Designing a minibinder against Enterococcus shikimate kinase

Target sequence: MNAIVLIGFMGAGKTTVGRLLSQELDIPFIDFDQALVERLNMSIAEYFDQFGEEAFRNEETELLHEVMTQSAVLSTGGGIVLKELNRMALKQMKHVIFLQAEADTVYQRVLQDHNMVRPLAQRSQKDFIALYESRLPLYQEVATITVDTTKKTPETIVSELIDVVKEVL

Starting binder sequence: MPSEKVKEFAEILVKIGITDEVFDMLERIGKSEGINAGLMIAYVLAGKEDPEKKEKLAEILEELEKKNKKLFDIYLRQAKRILEKQ

Computed backbone of the complex, before any changes:
Amino acid sequence: MNAIVLIGFMGAGKTTVGRLLSQELDIPFIDFDQALVERLNMSIAEYFDQFGEEAFRNEETELLHEVMTQSAVLSTGGGIVLKELNRMALKQMKHVIFLQAEADTVYQRVLQDHNMVRPLAQRSQKDFIALYESRLPLYQEVATITVDTTKKTPETIVSELIDVVKEVL
Amino acid sequence: MPSEKVKEFAEILVKIGITDEVFDMLERIGKSEGINAGLMIAYVLAGKEDPEKKEKLAEILEELEKKNKKLFDIYLRQAKRILEKQ
């Protein structure tokens, strides 16, 4: 059995969609960063500071290989695709679901603040969108399924995914 | 009243900008500490040109310091290391 892996930028709804999908499929939900904390028996920040980046990246990649074999829905951090070793592991997966939305939609979801951020937003919005678009090729490289989440509820997204993942089970 | 370390952290992040390392750091702070990572990213991007937004970044970083001083110190050290590599 292989995991169903959700990837995407922060604000893409990975945790919300992931929890709902796991409930519909009646399989566990795994948050990758939470699983890292449990594996390391300390915070990610503490481990990185104590043992360094190389040691951390090795543990990160090892855990990814371990959880990939489980029958679970796995939500990942937005930066998991930044490391080549992680992309190589994800390409071996049967179900890597990219939750994609239009860049300005992602920006609004991430901010979730209708006060002071909005008046400054034009320049920071453009720079944030550029950051988002720089990562798109990395998500596209590893994704087996891409779902447009723009203007869709989490329930609608899960309904679309259920049809796809049930076909392959 | 923001500490000197909080002001330093804000200055460093704004100076570095949003690299892959800074993005990864801020996302993890957000998930582990319940702090809005998107706001931190937006204020880092805006803070180069807008001192008010750098002050908003410092306010958020002060929240991190109050919630978990040990992790605050760790992330500040990490930011300093990132800056030194540039």

Every structure and every effect on binding described here is computed, not measured.

Step 1. Does L39P damage the starting design's binding to the target?

Prediction: It doesn't; binding is stable. Leu39, in the binder's third helix, rests against target Asp113, whereas proline finds no lasting partner. Contacts are both gained and lost elsewhere, perhaps cancelling out. The starting design remains the current lead.

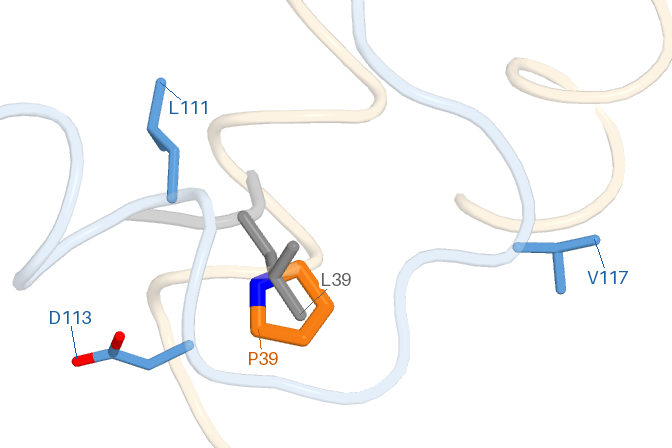
L39P near target Leu111, Asp113 and Val117, with the old side chain gray, the new one orange and target residues blue. The close-ups each come from a single predicted structure, whose polar contacts are dashed; the discussion ignores those that don't recur across predictions.

Step 2. Where does L45Y belong: stronger binder, weaker binder, or no change?

Prediction: No change. Leu45, in binder helix 3, lies against target Asp127 and Phe128. Tyrosine keeps only the Asp127 contact, so its ring seems to add nothing useful. Leucine stays.

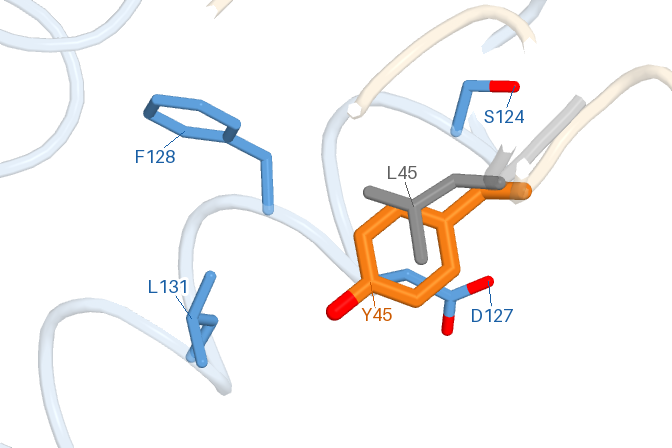
L45Y beside target Ser124, Asp127, Phe128 and Leu131.

Step 3. What is I18V/E21Q/K70R likely to do to binding?

Prediction: Likely nothing. In binder helix 2, Gln21 replaces a like-charge encounter with target Glu53 by a hydrogen bond. However, loop residue Val18 only grazes target Leu131, and Arg70 in helix 5 keeps the salt bridge to target Glu46 without lysine's packing. These effects may offset one another, and none of the mutations is kept.

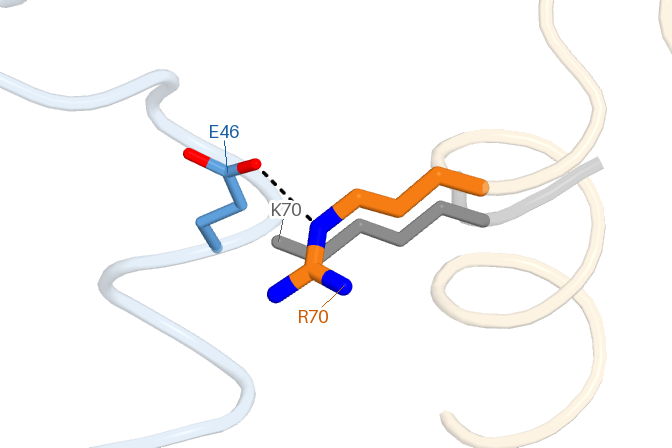
K70R beside target Glu46.

Step 4. Does G38A harm binding to the target?

Prediction: It doesn't; binding holds steady. Gly38, in binder helix 3, brushes target Met10, Val110 and Leu111, and alanine sits just as lightly against Met10, Val110 and Phe128. A methyl group apparently fits without gripping anything. The current lead keeps glycine.

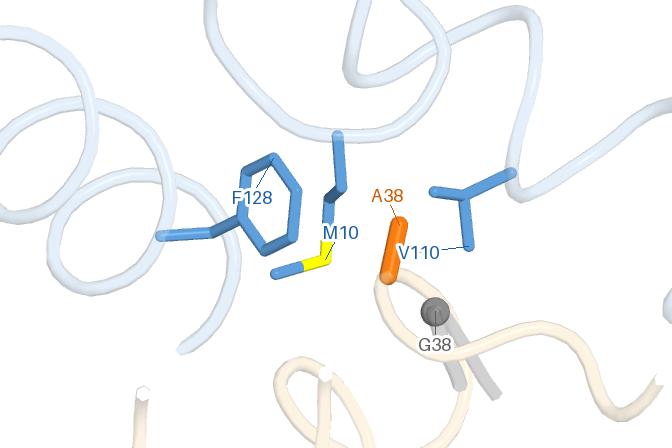
G38A among target Met10, Val110 and Phe128.

Step 5. Does Q78L give a stronger binder, a weaker binder, or no change?

Prediction: A stronger binder. Gln78, in binder helix 5, hardly reaches target Phe48, while leucine settles against both Phe48 and Asp49. A nonpolar side chain plausibly covers the aromatic ring better than an amide does. Binder Arg81 also gains a hydrogen bond to the Asp49 backbone. Q78L enters the current lead.

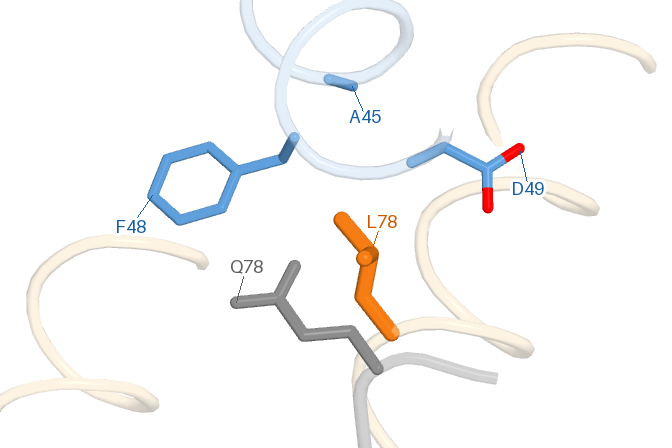
Q78L beside target Ala45, Phe48 and Asp49.

Step 6. How is I18V/A37K/L78V likely to affect binding?

Prediction: Likely diminish it greatly. Binder Val18 still meets target Leu131, and Lys37 meets target Met10 as alanine does, but Val78 loses target Phe48 and Asp49. Valine may be too short, and a charge beside Met10 may also be costly. The causes cannot be separated, and the set is dropped.

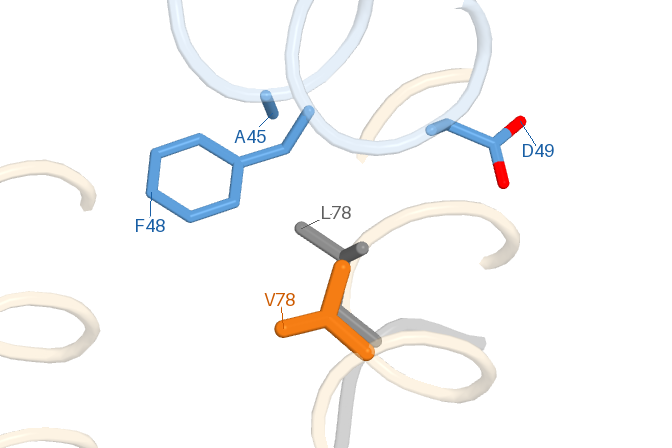
L78V near target Ala45, Phe48 and Asp49.

Step 7. Does D20V/G38Y/Y43M damage binding?

Prediction: It does; binding suffers. Binder Val20 preserves the contact with target Leu82, while Met43 loses tyrosine's contact with target Met116. Binder Tyr38 reaches much farther than glycine, meeting target Met10, Gly11, Val106 and Val110 and hydrogen bonding to the Met10 backbone. Those additions may bring crowding, though no single mutation can be blamed. The current lead stands.

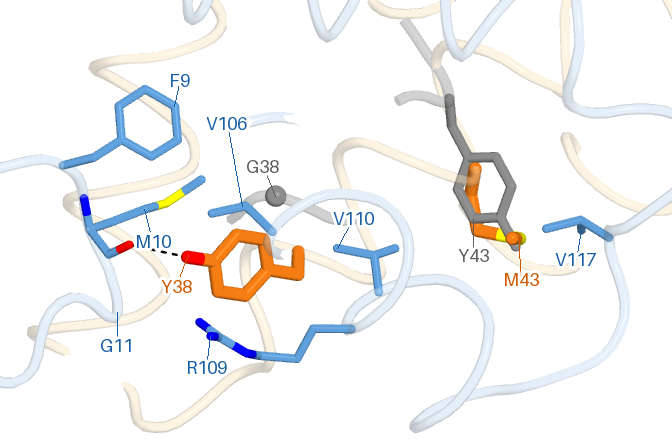
G38Y/Y43M with target Met10, Gly11, Val106, Val110 and Val117.

Step 8. Which bin fits I18T/F23Y/I74F: stronger binder, weaker binder, or no change?

Prediction: A much weaker binder. In the current lead, Ile18 touches target Leu131, Phe23 nestles among target Phe9, Met10, Leu131 and Arg135, and Ile74 lies on target Ala45, Glu46 and Asp49. The variant cannot be placed reliably on the target, so its contacts are unknown. Added polarity at 18 and 23 or bulk at 74 could be responsible. All are discarded.

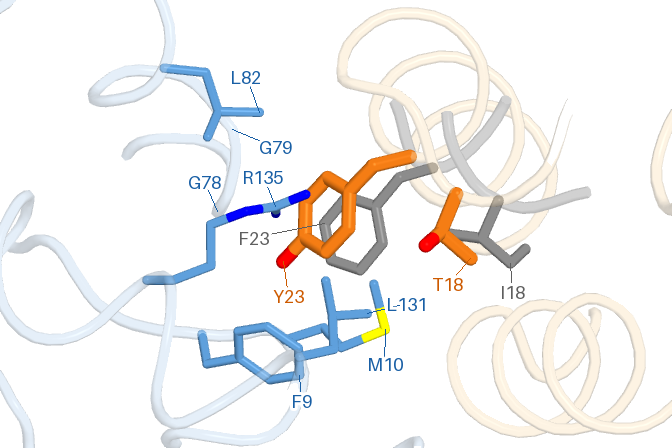
I18T/F23Y near target Phe9, Met10, Leu131 and Arg135.

Step 9. What is F23M/R28A/L71I likely to do to binding?

Prediction: Likely diminish it. In binder helix 2, Ala28 gives up arginine's salt bridges to target Asp33 and Glu60 and its packing against Ile44 and Phe56. Binder Met23 keeps phenylalanine's nonpolar neighbors but loses target Arg135, while Ile71 picks up target Glu46. Losing the arginine is a plausible cause, though it is not tested alone. Nothing carries forward.

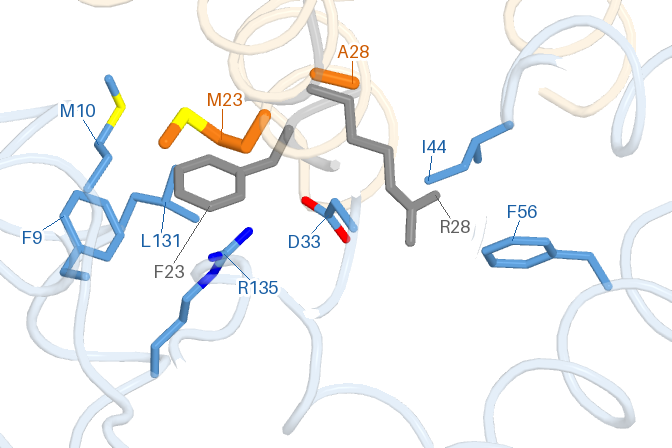
F23M/R28A with target Phe9, Met10, Asp33, Ile44, Phe56 and Leu131.

Step 10. Does E21K/N36D/I74F impair binding?

Prediction: It does; binding suffers badly. The mutations remove a like-charge pairing with target Glu53, replace a loop asparagine that hydrogen bonds to the target Val110 backbone, and enlarge the side chain on target Ala45, Glu46 and Asp49. No dependable bound arrangement emerges to explain the loss. I74F also appears in step 8, which makes it a suspect without proving the case. The current lead is unchanged.

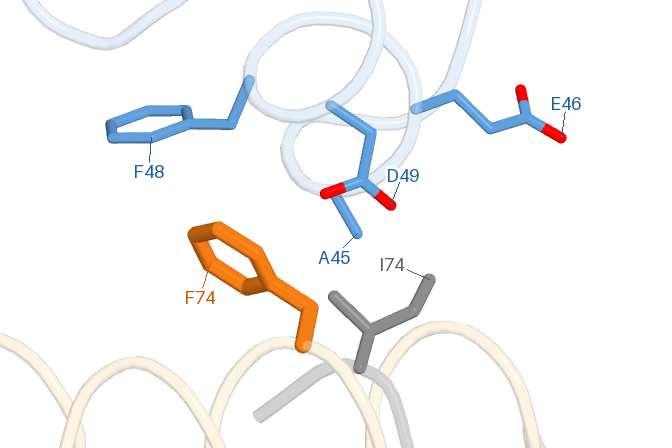
I74F near target Ala45, Glu46, Phe48 and Asp49.

Step 11. Where does D20N/L39P/K80E belong: stronger binder, weaker binder, or no change?

Prediction: Stronger binder. Asn20, in binder helix 2, keeps aspartate's contact with target Leu82, adds Leu131 and hydrogen bonds to Arg135. Binder Pro39 loses target Met116, and position 80 has no lasting target partner before or after. Elsewhere, binder Asp24 gains a salt bridge to Arg135, while Glu27 loses its hydrogen bonds to the target backbone. Since L39P alone changes little in step 1, Asn20 is a tempting explanation, but the gain belongs to the set. All three join the current lead.

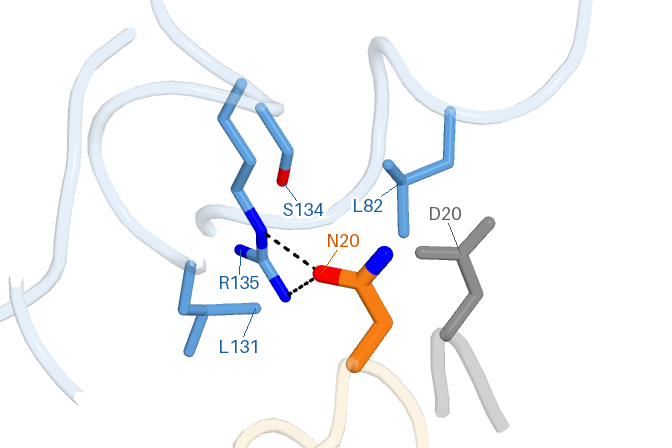
D20N among target Leu82, Leu131, Ser134 and Arg135.

Step 12. How is F23V/R77L/L78V likely to affect binding?

Prediction: Likely diminish it sharply. Binder Val23 holds target Leu131 but no longer reaches Phe9 or Met10. In helix 5, Leu77 forfeits the salt bridge to target Asp49, and Val78 lets go of target Ala45, Phe48 and Asp49. Shorter side chains seem to loosen two patches at once. The set is rejected.

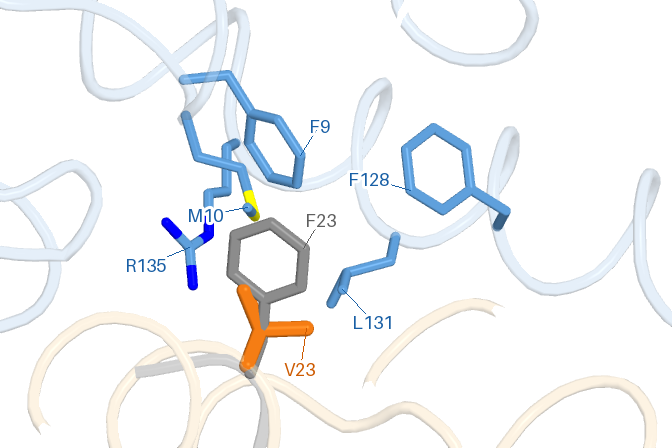
F23V among target Phe9, Met10, Phe128, Leu131 and Arg135.

Step 13. Does L45F damage binding to the target?

Prediction: It does; binding suffers. Binder Leu45 touches target Ser124 and Phe128, and its backbone hydrogen bonds to Ser124. Phenylalanine adds target Leu111 and Asp127 but loses that bond. Together with the neutral tyrosine of step 2, this suggests that a ring brings no net benefit here. Leucine is retained.

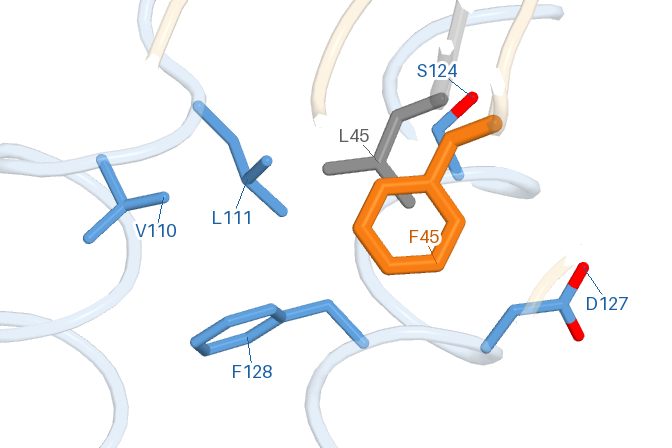
L45F beside target Leu111, Ser124, Asp127 and Phe128.

Step 14. Does K53Q give a stronger binder, a weaker binder, or no change?

Prediction: A stronger binder. Lys53, in binder helix 4, has no consistent target contact, and glutamine merely skims target Leu120, so local contacts explain little. The binder shifts on the target, however, and its Asn20 gains a hydrogen bond to target Ser134, plus packing and a backbone hydrogen bond with Arg135. Binder Asp24 and Lys31 lose salt bridges. The benefit may be indirect, and K53Q is carried forward.

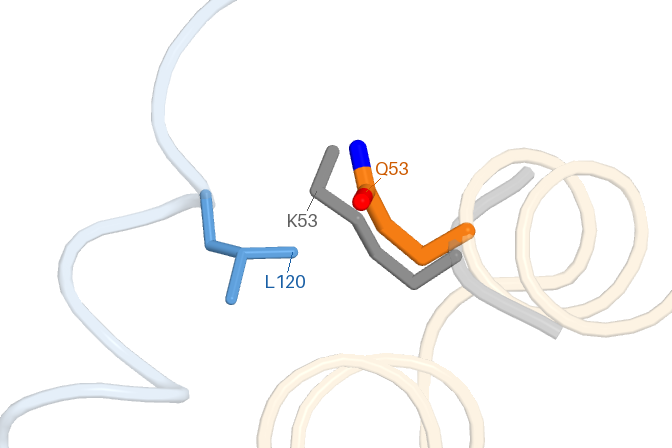
K53Q near target Leu120, with the old binder laid onto the new pose.

Step 15. What is N36D likely to do to binding?

Prediction: Likely diminish it. Binder loop residue Asn36 lightly touches target Val110 and Gln112. Aspartate hydrogen bonds to target His114, and binder Lys31 regains a salt bridge to target Asp31. These gains do not explain the decline, though drawing a new charge away from water could carry a cost. Asparagine stays.

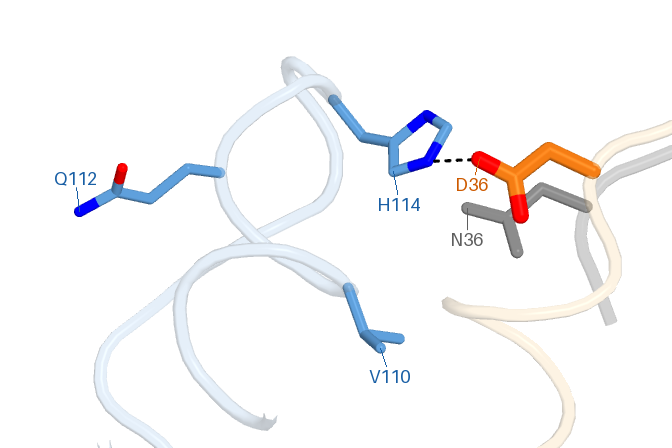
N36D near target Val110, Gln112 and His114.

Step 16. Does G38V harm binding?

Prediction: It does, severely. Valine presses on target Val110, which glycine only grazes. Meanwhile binder Asn20 loses its backbone hydrogen bond to target Arg135, and binder Asp24 its packing against target Gly79. With alanine tolerated and tyrosine part of a losing set, the site appears to suit only small residues. The current lead keeps Gly38.

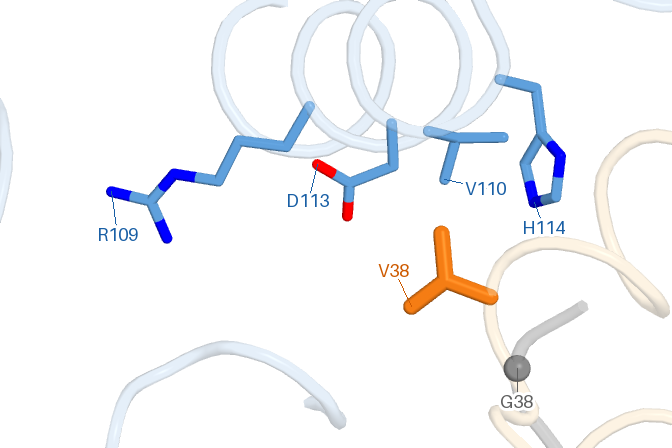
G38V near target Arg109, Val110, Asp113 and His114, with the old binder laid onto the new pose.

Step 17. Which bin fits E27F: stronger binder, weaker binder, or no change?

Prediction: A much weaker binder. Both glutamate and phenylalanine at this helix 2 position lie against target Met10, but the binder moves. Its Asn20 loses the contacts with target Ser134 and Arg135 gained in step 14, although salt bridges return elsewhere. The rigid ring may force a poorer fit, and the mutation is dropped.

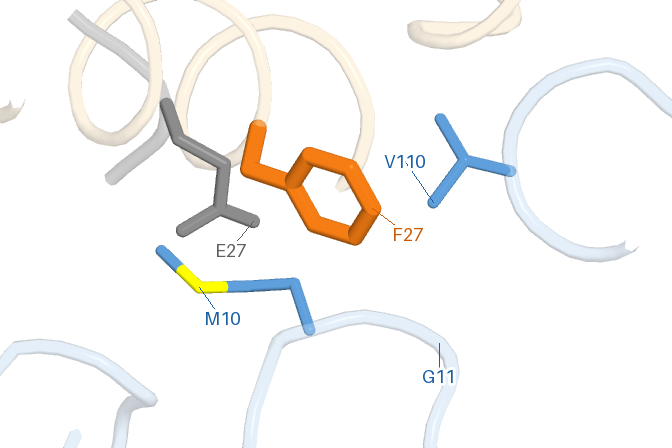
E27F beside target Met10, Gly11 and Val110.

The best design overall is the lead from step 14. It carries D20N/L39P/K53Q/Q78L/K80E and is predicted to bind far better than the start, with a confidently modelled interface.

Final binder sequence: MPSEKVKEFAEILVKIGITNEVFDMLERIGKSEGINAGPMIAYVLAGKEDPEQKEKLAEILEELEKKNKKLFDIYLRLAERILEKQ

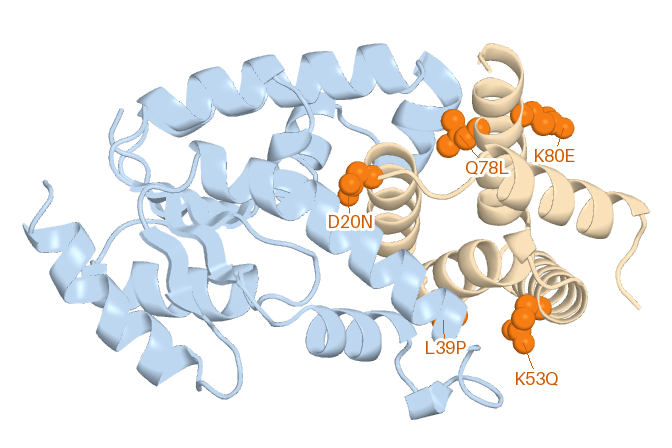
The final complex, with the target pale blue, the binder pale orange and side chains that differ from the start as orange spheres.

The predictions favor a binder that covers the target's nonpolar patches and pairs with the polar groups around them. In binder helix 2, that means a large hydrophobic residue such as Phe23 against target Phe9, Met10, Phe128 and Leu131, and an amide at position 20 to hydrogen bond with target Ser134 and Arg135. Asp24 pairs with target Arg57, and Arg28 with target Asp33 and Glu60. In helix 5, Leu78 on target Phe48 has the most direct support, alongside Ile74 on target Ala45 and the basic Lys70, Arg77 and Arg81 facing target Glu46 and Asp49. Helix 3 does best with glycine or alanine at 38 and needs nothing larger than leucine at 45, while glutamine is preferred to lysine at 53 in helix 4.

The predictions disfavor phenylalanine at binder positions 27 and 45, valine at 38 and aspartate at 36, each tested alone. Replacing binder Phe23, removing Arg28 or Arg77, shortening Leu78 and enlarging Ile74 also look risky, though that evidence comes only from combined mutations.